Side-chain edits at the interface between a nanobody and the toxin HicA

The surface that the binder covers on its target, the toxin HicA from Campylobacterales, is made of two unlike parts. One is a helix near the end of the chain, which offers a greasy stripe of isoleucine and aromatic side chains flanked by lysines. The other is a group of strands with their adjoining loops, more polar, carrying threonines, a histidine, an arginine and an aspartate. HicA is the toxin half of a toxin-antitoxin pair and acts by cutting RNA. The sequence studied may be a single domain of the protein. The binder is a nanobody of 115 residues. Structures and binding effects alike were computed from models, not measured, so every outcome below is a prediction.

Target, HicA: MASKDKLLKRIQNNPKAVSFADLQKLLEYNGFVLDRVKGSHHTFYKGDITFTIPYRKPVKEIYVKIALKFIQGDNQ

Starting nanobody: QVQLVESGGGLVQAGGSLRLSCAASGFISTKDVMYWYRQAPGKEREWVAAILSGLGFEEYADSVKGRFTISRDNAKNTVYLQMNSLKPEDTAVYYCYVEARDEYWGQGTQVTVSA

Residues are numbered sequentially along each chain, not by an antibody numbering scheme. In the starting model, the first two binding loops of the nanobody, CDR1 and CDR2, lay mainly over the helix. V33, Y35, L52, L55 and F57 of the binder packed among I62, Y63, I66, K69 and F70 of the target, while the binder's E59 formed a salt bridge with the target's K65. From the framework, Y37 hydrogen-bonded to Y63 and W47 packed on I62. At the edge of the site, the binder's K31 paired with the target's D48. The third loop, CDR3, reached the strands, where E99 met T52 and E103 met H41. Each variant described here was built on the best design so far and compared with it.

The first variant carried the edit E99N in CDR3. The modelled interaction got stronger, and N99 was carried forward. Both the old glutamate and the new asparagine packed on the target's T52 and hydrogen-bonded to it, so the listed contacts do not explain the gain. Asparagine is shorter and uncharged, and the smaller side chain may simply suit this spot better.

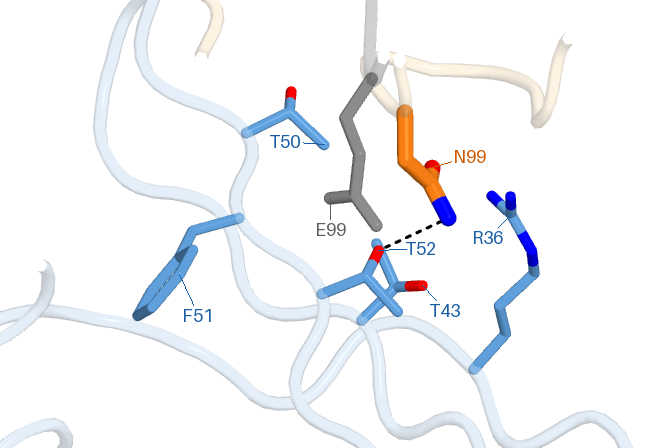
Close-up of E99N, with the old side chain in gray, the new one in orange and the target's R36, T43, T50, F51 and T52 in blue. Each close-up shows one of several predicted models, with close polar atoms joined by dashes; the text follows the consensus of the predictions, so the two can differ.

The next variant, L52R, changed a CDR2 residue facing the helix. It was a far poorer predicted binder, and L52 was kept. The leucine had packed on the target's F70; the arginine could not be placed with any confidence, so its contacts cannot be read. A likely reason is that a long, charged side chain is a poor substitute for a greasy one against an aromatic ring.

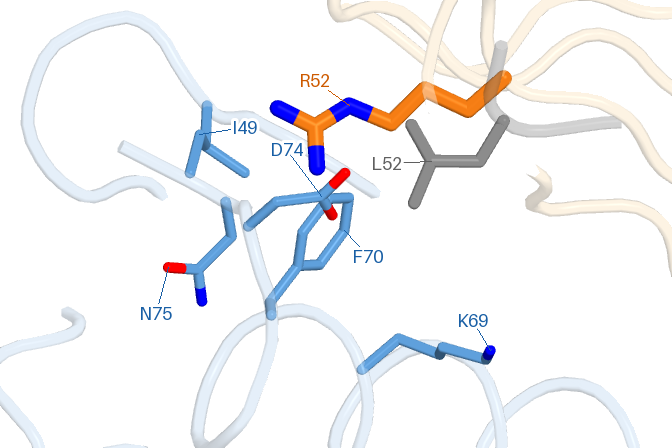
Close-up of L52R, with the target's I49, K69, F70, D74 and N75.

L55D+F57Y altered two CDR2 residues together. This pair made the modelled interaction weaker and was not kept. L55 had packed on K69 and F70 of the target, and its backbone had hydrogen-bonded to K69; D55 offered a salt bridge with K69 instead. F57 had packed on I62, K65, I66 and K69, whereas Y57 kept only K69. New contacts appeared elsewhere, including a salt bridge between the binder's D102 and the target's R36. The lost greasy packing probably outweighed these gains, though the pair does not show which edit did more harm.

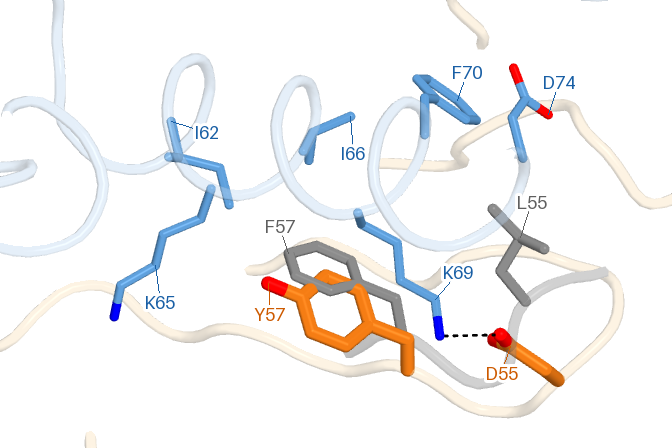
Close-up of L55D and F57Y, with the target's I62, K65, I66, K69, F70 and D74.

In G56N+E103L, one edit fell in CDR2 and the other in CDR3. The predicted strength of binding stayed about the same, and the best design so far was unchanged. G56 had made no steady contact with the target, and N56 only brushed K69. At the other site, E103 had just grazed H41, while L103 packed on both H41 and T52. The extra packing was evidently not enough, in this pairing, to shift the prediction.

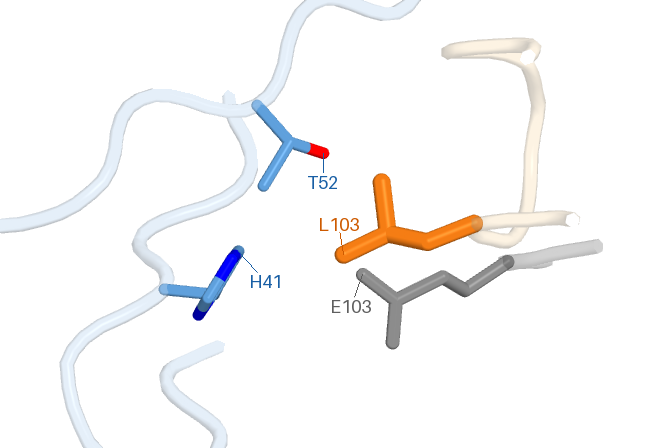
Close-up of E103L, with the target's H41 and T52.

F57Y+E59L changed two neighbours over the helix. The result was a poorer predicted binder, and both original residues stayed. Y57 again held on to K69 alone, giving up I62, K65 and I66. L59 still packed on I62 and K65, but the salt bridge that E59 had made with the target's K65 was gone, as it must be when a charged residue becomes a neutral one. Around them, the backbone hydrogen bond from L55 to K69 and the hydrogen bond from N99 to T52 also disappeared, while L52 picked up packing on I66 and K69. Loss of helix packing and loss of charge pairing are both plausible causes, and this variant cannot separate them.

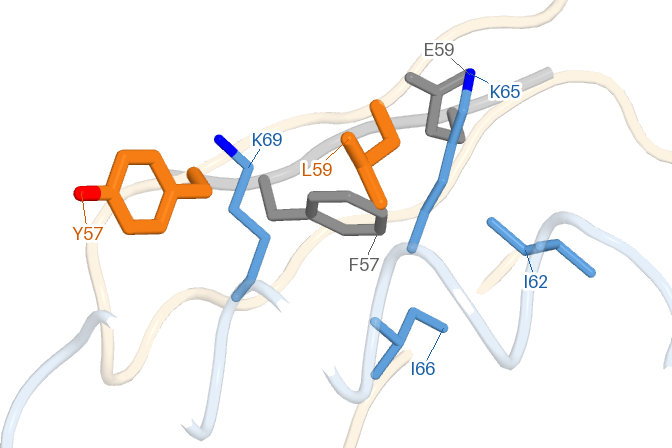
Close-up of F57Y and E59L, with the target's I62, K65, I66 and K69.

The edit A100E placed an acidic residue in CDR3, next to N99. It weakened the modelled interaction, and A100 was retained. The alanine had touched T43 and T50 of the target only lightly, and the glutamate did much the same, with a light touch on T52 besides. These contacts do not account for the loss.

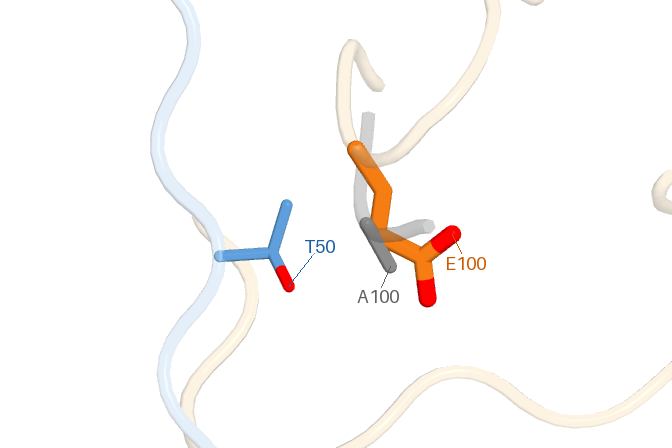
Close-up of A100E, with the target's T50.

K31S replaced a lysine of CDR1 at the rim of the site. The variant was a poorer predicted binder, so K31 remained. The lysine had packed on the target's D48 and formed a salt bridge with it. Serine is short and uncharged, and S31 merely skimmed I49 and F70. A new salt bridge between the binder's D102 and the target's R36 did not make up the difference. The likeliest reason is the lost pairing of opposite charges at D48.

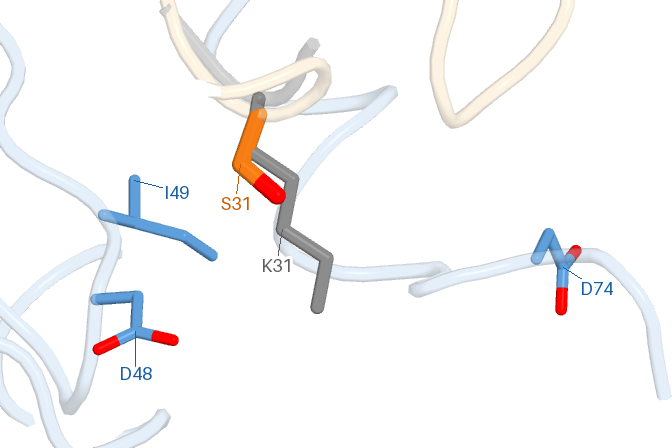
Close-up of K31S, with the target's D48, I49 and D74.

G56N was then modelled alone. It left the predicted binding about level, and G56 stayed in the best design so far. The glycine had no steady partner on the target and the asparagine had only a passing touch on K69, which fits a position that contributes little through its side chain.

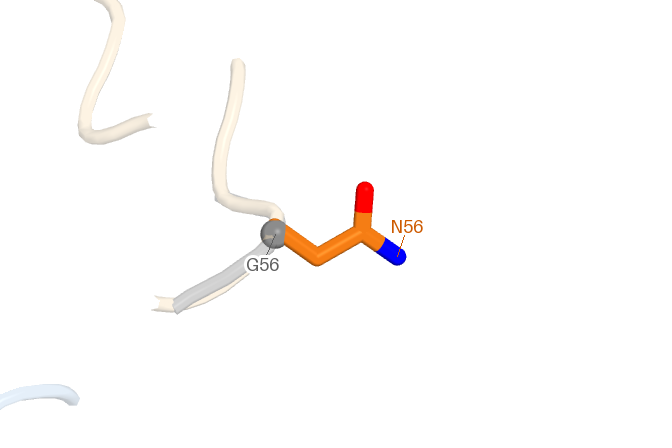
Close-up of G56N, where no target residue is close enough to be drawn.

E103N, near the end of CDR3, exchanged an acidic side chain for a neutral polar one. There was no real change in predicted strength, and E103 was kept. The glutamate had made slight contact with the target's H41; the asparagine made slight contact with H41 and T52. With so little held before or after, an even result is unsurprising.

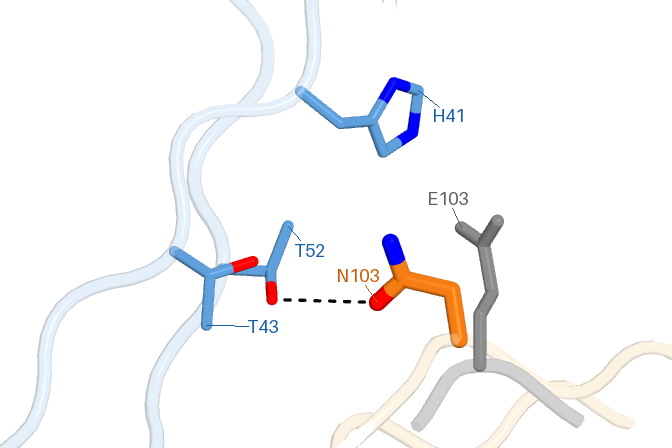
Close-up of E103N, with the target's H41, T43 and T52.

F57G removed the whole aromatic side chain from the middle of CDR2. The modelled interaction became weaker, and F57 was retained. F57 had covered I62, K65, I66 and K69 of the helix, and G57 did no more than touch K69. Neighbours shifted as well: Y35 and L52 gained some packing on the helix, but L55 lost both its packing on K69 and its backbone hydrogen bond there, and E59 lost its packing on I62. The missing bulk over the helix is the probable cause.

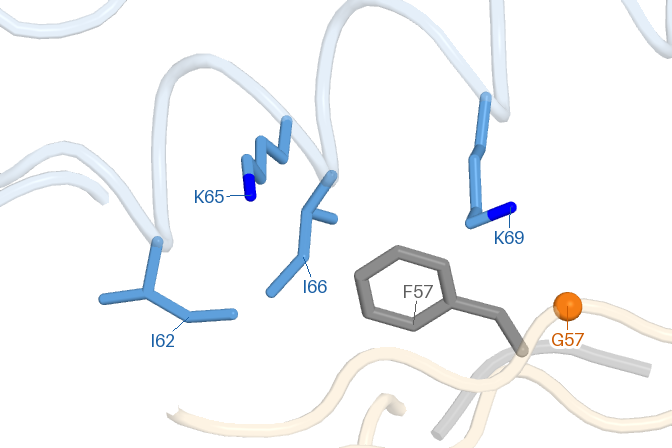
Close-up of F57G, with the target's I62, K65, I66 and K69.

L52K put a lysine at the CDR2 position that packs on the target's F70. The predicted binding fell sharply, and the leucine stayed. As with L52R, the new side chain had no dependable placement, so there are no contacts to compare. The inference is also the same: a positive charge does not replace greasy packing on F70.

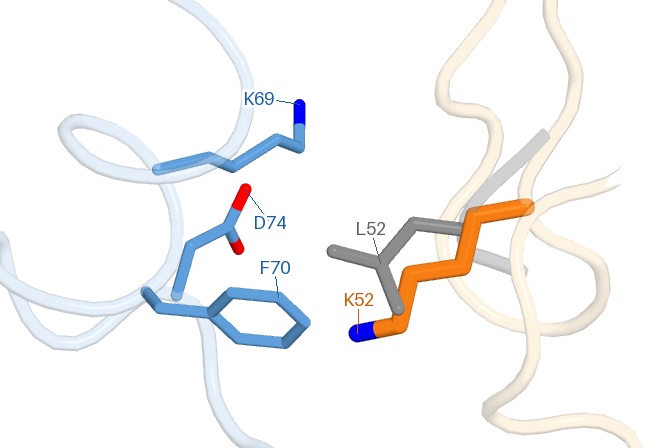
Close-up of L52K, with the target's K69, F70 and D74.

L52F kept this position greasy but made it larger and aromatic. It too was a far poorer predicted binder, and L52 was left in place. F52 still packed on F70, so that contact alone does not secure the interaction. The listed loss was next door, where the backbone of L55 no longer hydrogen-bonded to the target's K69. The bulkier ring may have crowded the loop.

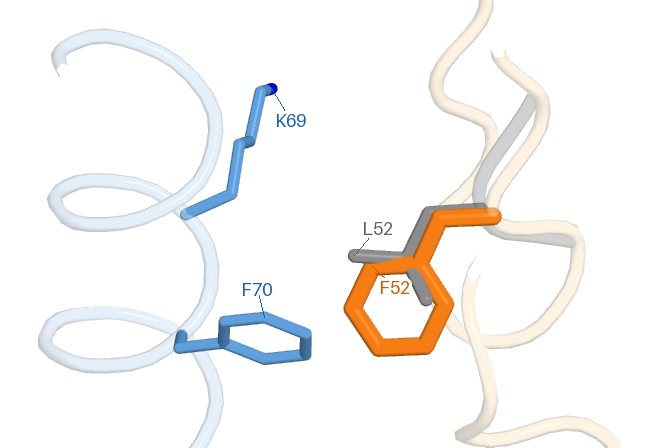
Close-up of L52F, with the target's K69 and F70.

L52I+E103L joined a CDR2 edit to one in CDR3. The modelled interaction grew stronger, and both edits were carried forward. I52 packed on F70 as L52 had, being equally greasy and of the same size. L103 packed on H41 and T52, where E103 had only grazed H41. Elsewhere, N99 gained packing on the target's F51, and D102 formed a salt bridge with R36. Since E103L had made little difference alongside G56N, the isoleucine may have mattered here, but L52I was not modelled alone and the gain belongs to the pair.

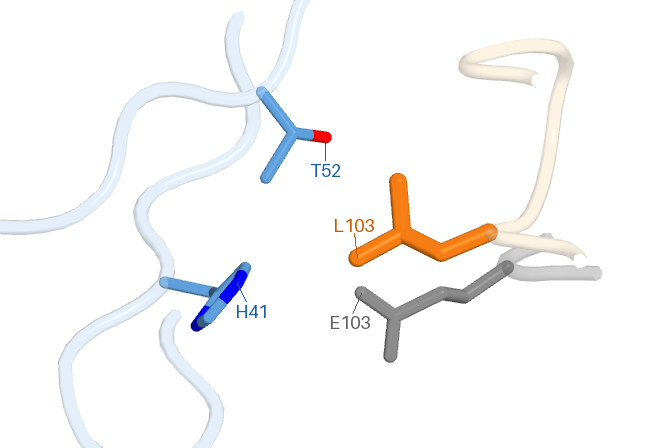
Close-up of E103L, with the target's H41 and T52.

K31S+A100E combined two edits already seen singly, now on the updated design. The pair gave a weaker modelled interaction, and K31 and A100 both stayed. S31 lost the salt bridge to the target's D48 and brushed I49 and F70 instead. E100 traded a faint touch on T50 for a faint touch on T52. The missing charge pair offers a reason for part of the loss, while the contacts of E100 again offer none.

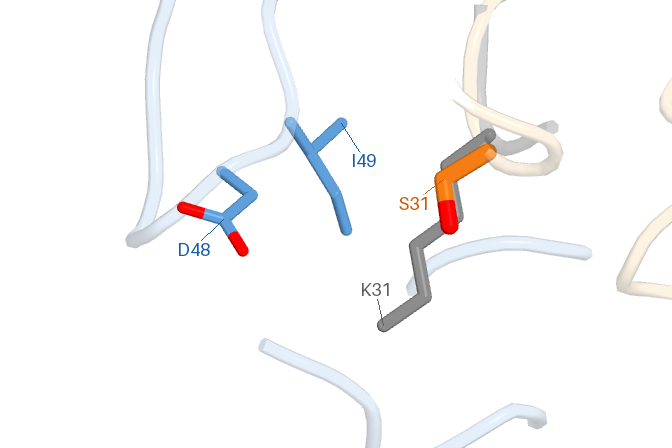
Close-up of K31S, with the target's D48 and I49.

Y35F, in CDR1, took away only a hydroxyl group. The variant was a better predicted binder, and F35 joined the best design so far. Y35 had packed on Y63 and I66 of the helix; F35 packed on both and on I62 too. K31 also regained packing on D48. Phenylalanine is less polar than tyrosine, which probably suits this greasy stretch of the target.

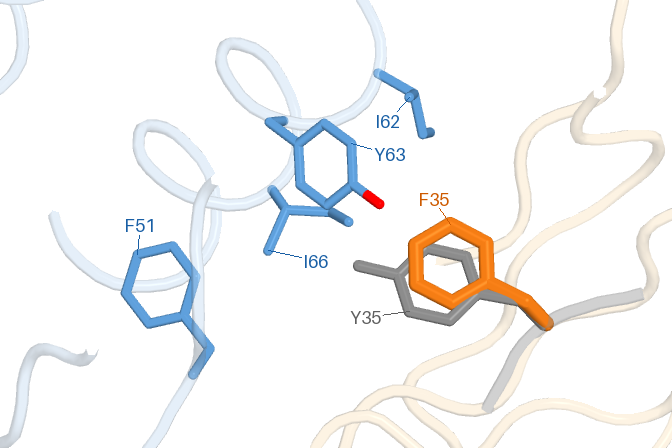
Close-up of Y35F, with the target's F51, I62, Y63 and I66.

N99D returned a negative charge to the CDR3 position facing T52, on a shorter side chain than the original glutamate. The predicted strength was about unchanged, and N99 was kept. Both residues packed on F51 and T52 and hydrogen-bonded to the backbone of T52, with D99 adding a further hydrogen bond to T52. The backbone of R101 gained a hydrogen bond to T50, while K31 lost its packing on D48. Closely matched contacts fit the even outcome, and suggest that charge alone does not decide this position.

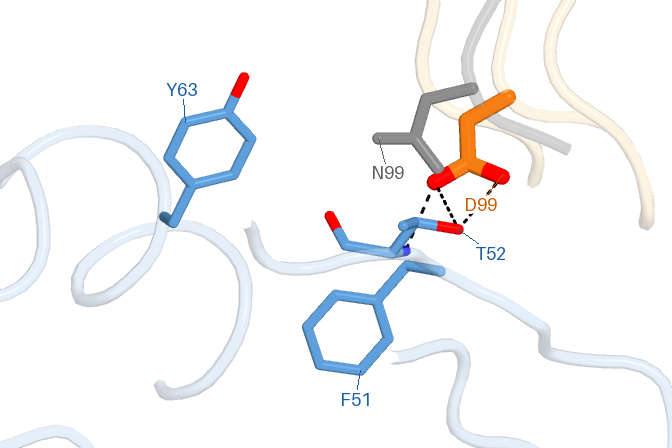
Close-up of N99D, with the target's F51, T52 and Y63.

L55P changed the CDR2 residue that meets the end of the helix stripe. It was a poorer predicted binder, and L55 remained. P55 kept the backbone hydrogen bond to the target's K69 and the packing on K69, and G56 added a backbone hydrogen bond of its own to K69. What went missing was the packing on F70, which the smaller proline did not reach. That loss is the most likely reason for the decline.

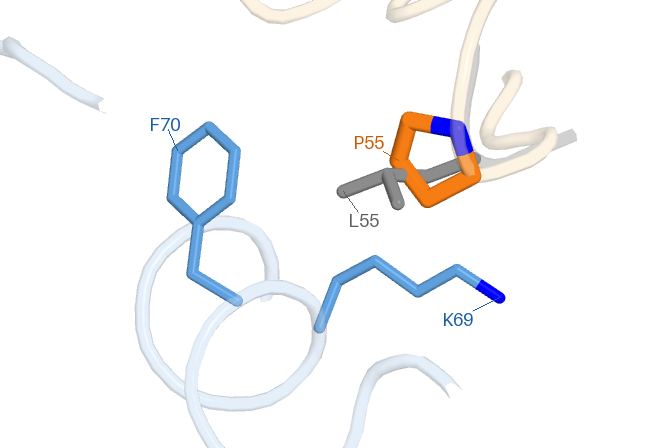
Close-up of L55P, with the target's K69 and F70.

N99E+L103E set two acidic residues into CDR3. The modelled interaction became far weaker, and N99 and L103 were both retained. E99 kept its hydrogen bond to the backbone of T52 and its packing on T52, but lost F51. E103 packed on H41 and hydrogen-bonded to it, but lost T52. K31's packing on D48 went as well. Reduced packing on the strands may have contributed, yet these modest changes hardly explain so large a drop, and the two edits cannot be told apart.

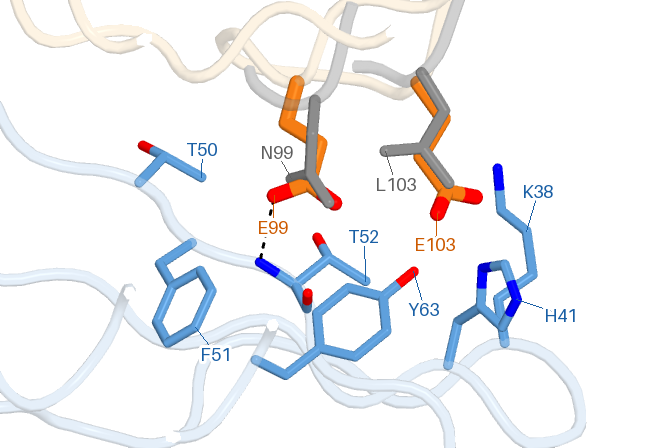
Close-up of N99E and L103E, with the target's K38, H41, T50, F51, T52 and Y63.

D102P replaced an acidic residue of CDR3 that faces the target's R36. The predicted binding weakened, and D102 stayed. The aspartate had formed a salt bridge with R36, and the proline, which has no charge, had no steady contact at all. The backbone hydrogen bond from R101 to R36 was lost too, as was N99's packing on F51. R101 turned to a salt bridge with D35 and packing on T50, and V33 gained packing on F51. Losing the charge pair at R36 is the probable reason for the weaker result.

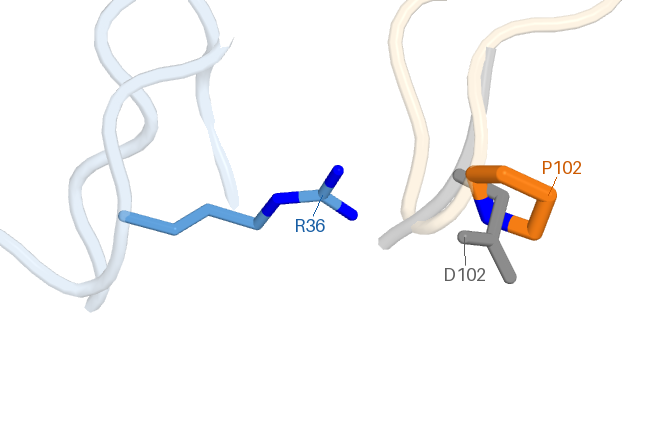
Close-up of D102P, with the target's R36.

The best design overall was therefore the one carrying Y35F, L52I, E99N and E103L, and it was a far better predicted binder than the starting nanobody.

Final nanobody: QVQLVESGGGLVQAGGSLRLSCAASGFISTKDVMFWYRQAPGKEREWVAAIISGLGFEEYADSVKGRFTISRDNAKNTVYLQMNSLKPEDTAVYYCYVNARDLYWGQGTQVTVSA

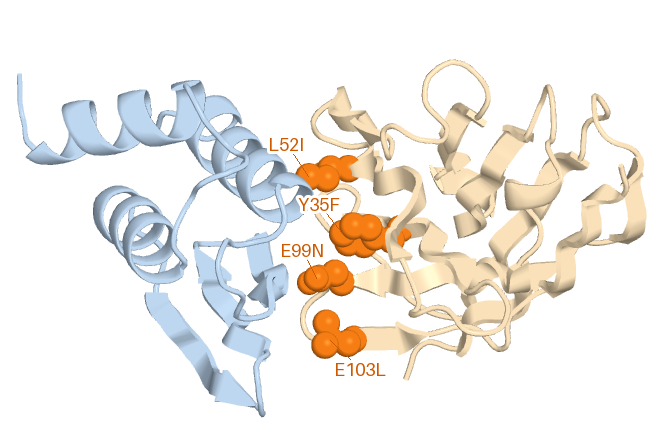
The whole final complex, with the target in pale blue, the binder in pale orange and the side chains that differ from the start as orange spheres.

Taken together, the predictions favor a binder that covers the target's helix with greasy side chains of fitting size and pairs charges around its edge. Position 52 is the most sensitive: leucine and isoleucine were both accepted against F70, while arginine, lysine and the bulkier phenylalanine each brought a large predicted loss. Position 55 favors leucine, which reaches both K69 and F70; proline did worse, as did aspartate, though only in company with F57Y. Position 57 favors phenylalanine spread over I62, K65, I66 and K69. Glycine did worse there, and tyrosine did so in both of its pairings. Position 35 also favors phenylalanine, over tyrosine.

Around this greasy core, the predictions favor a lysine at 31 for the target's D48 and an aspartate at 102 for R36. A glutamate at 59 for K65 looks useful, but its replacement was modelled only together with F57Y. On the strands, position 99 favors a short polar side chain facing T52, with asparagine and aspartate about equal and glutamate less favorable at the start. Position 100 is best left as alanine rather than glutamate, for reasons the contacts do not show. Position 103 is more forgiving: glutamate and asparagine came out about even, and leucine adds packing on H41 and T52, though its own benefit was never isolated. Acidic residues at 99 and 103 together are best avoided once the other changes are in place. Position 56 has little influence, with glycine and asparagine equivalent. What to avoid above all is charge or excess bulk against F70, and the loss of packing along the helix, which new contacts elsewhere did not make good in these models.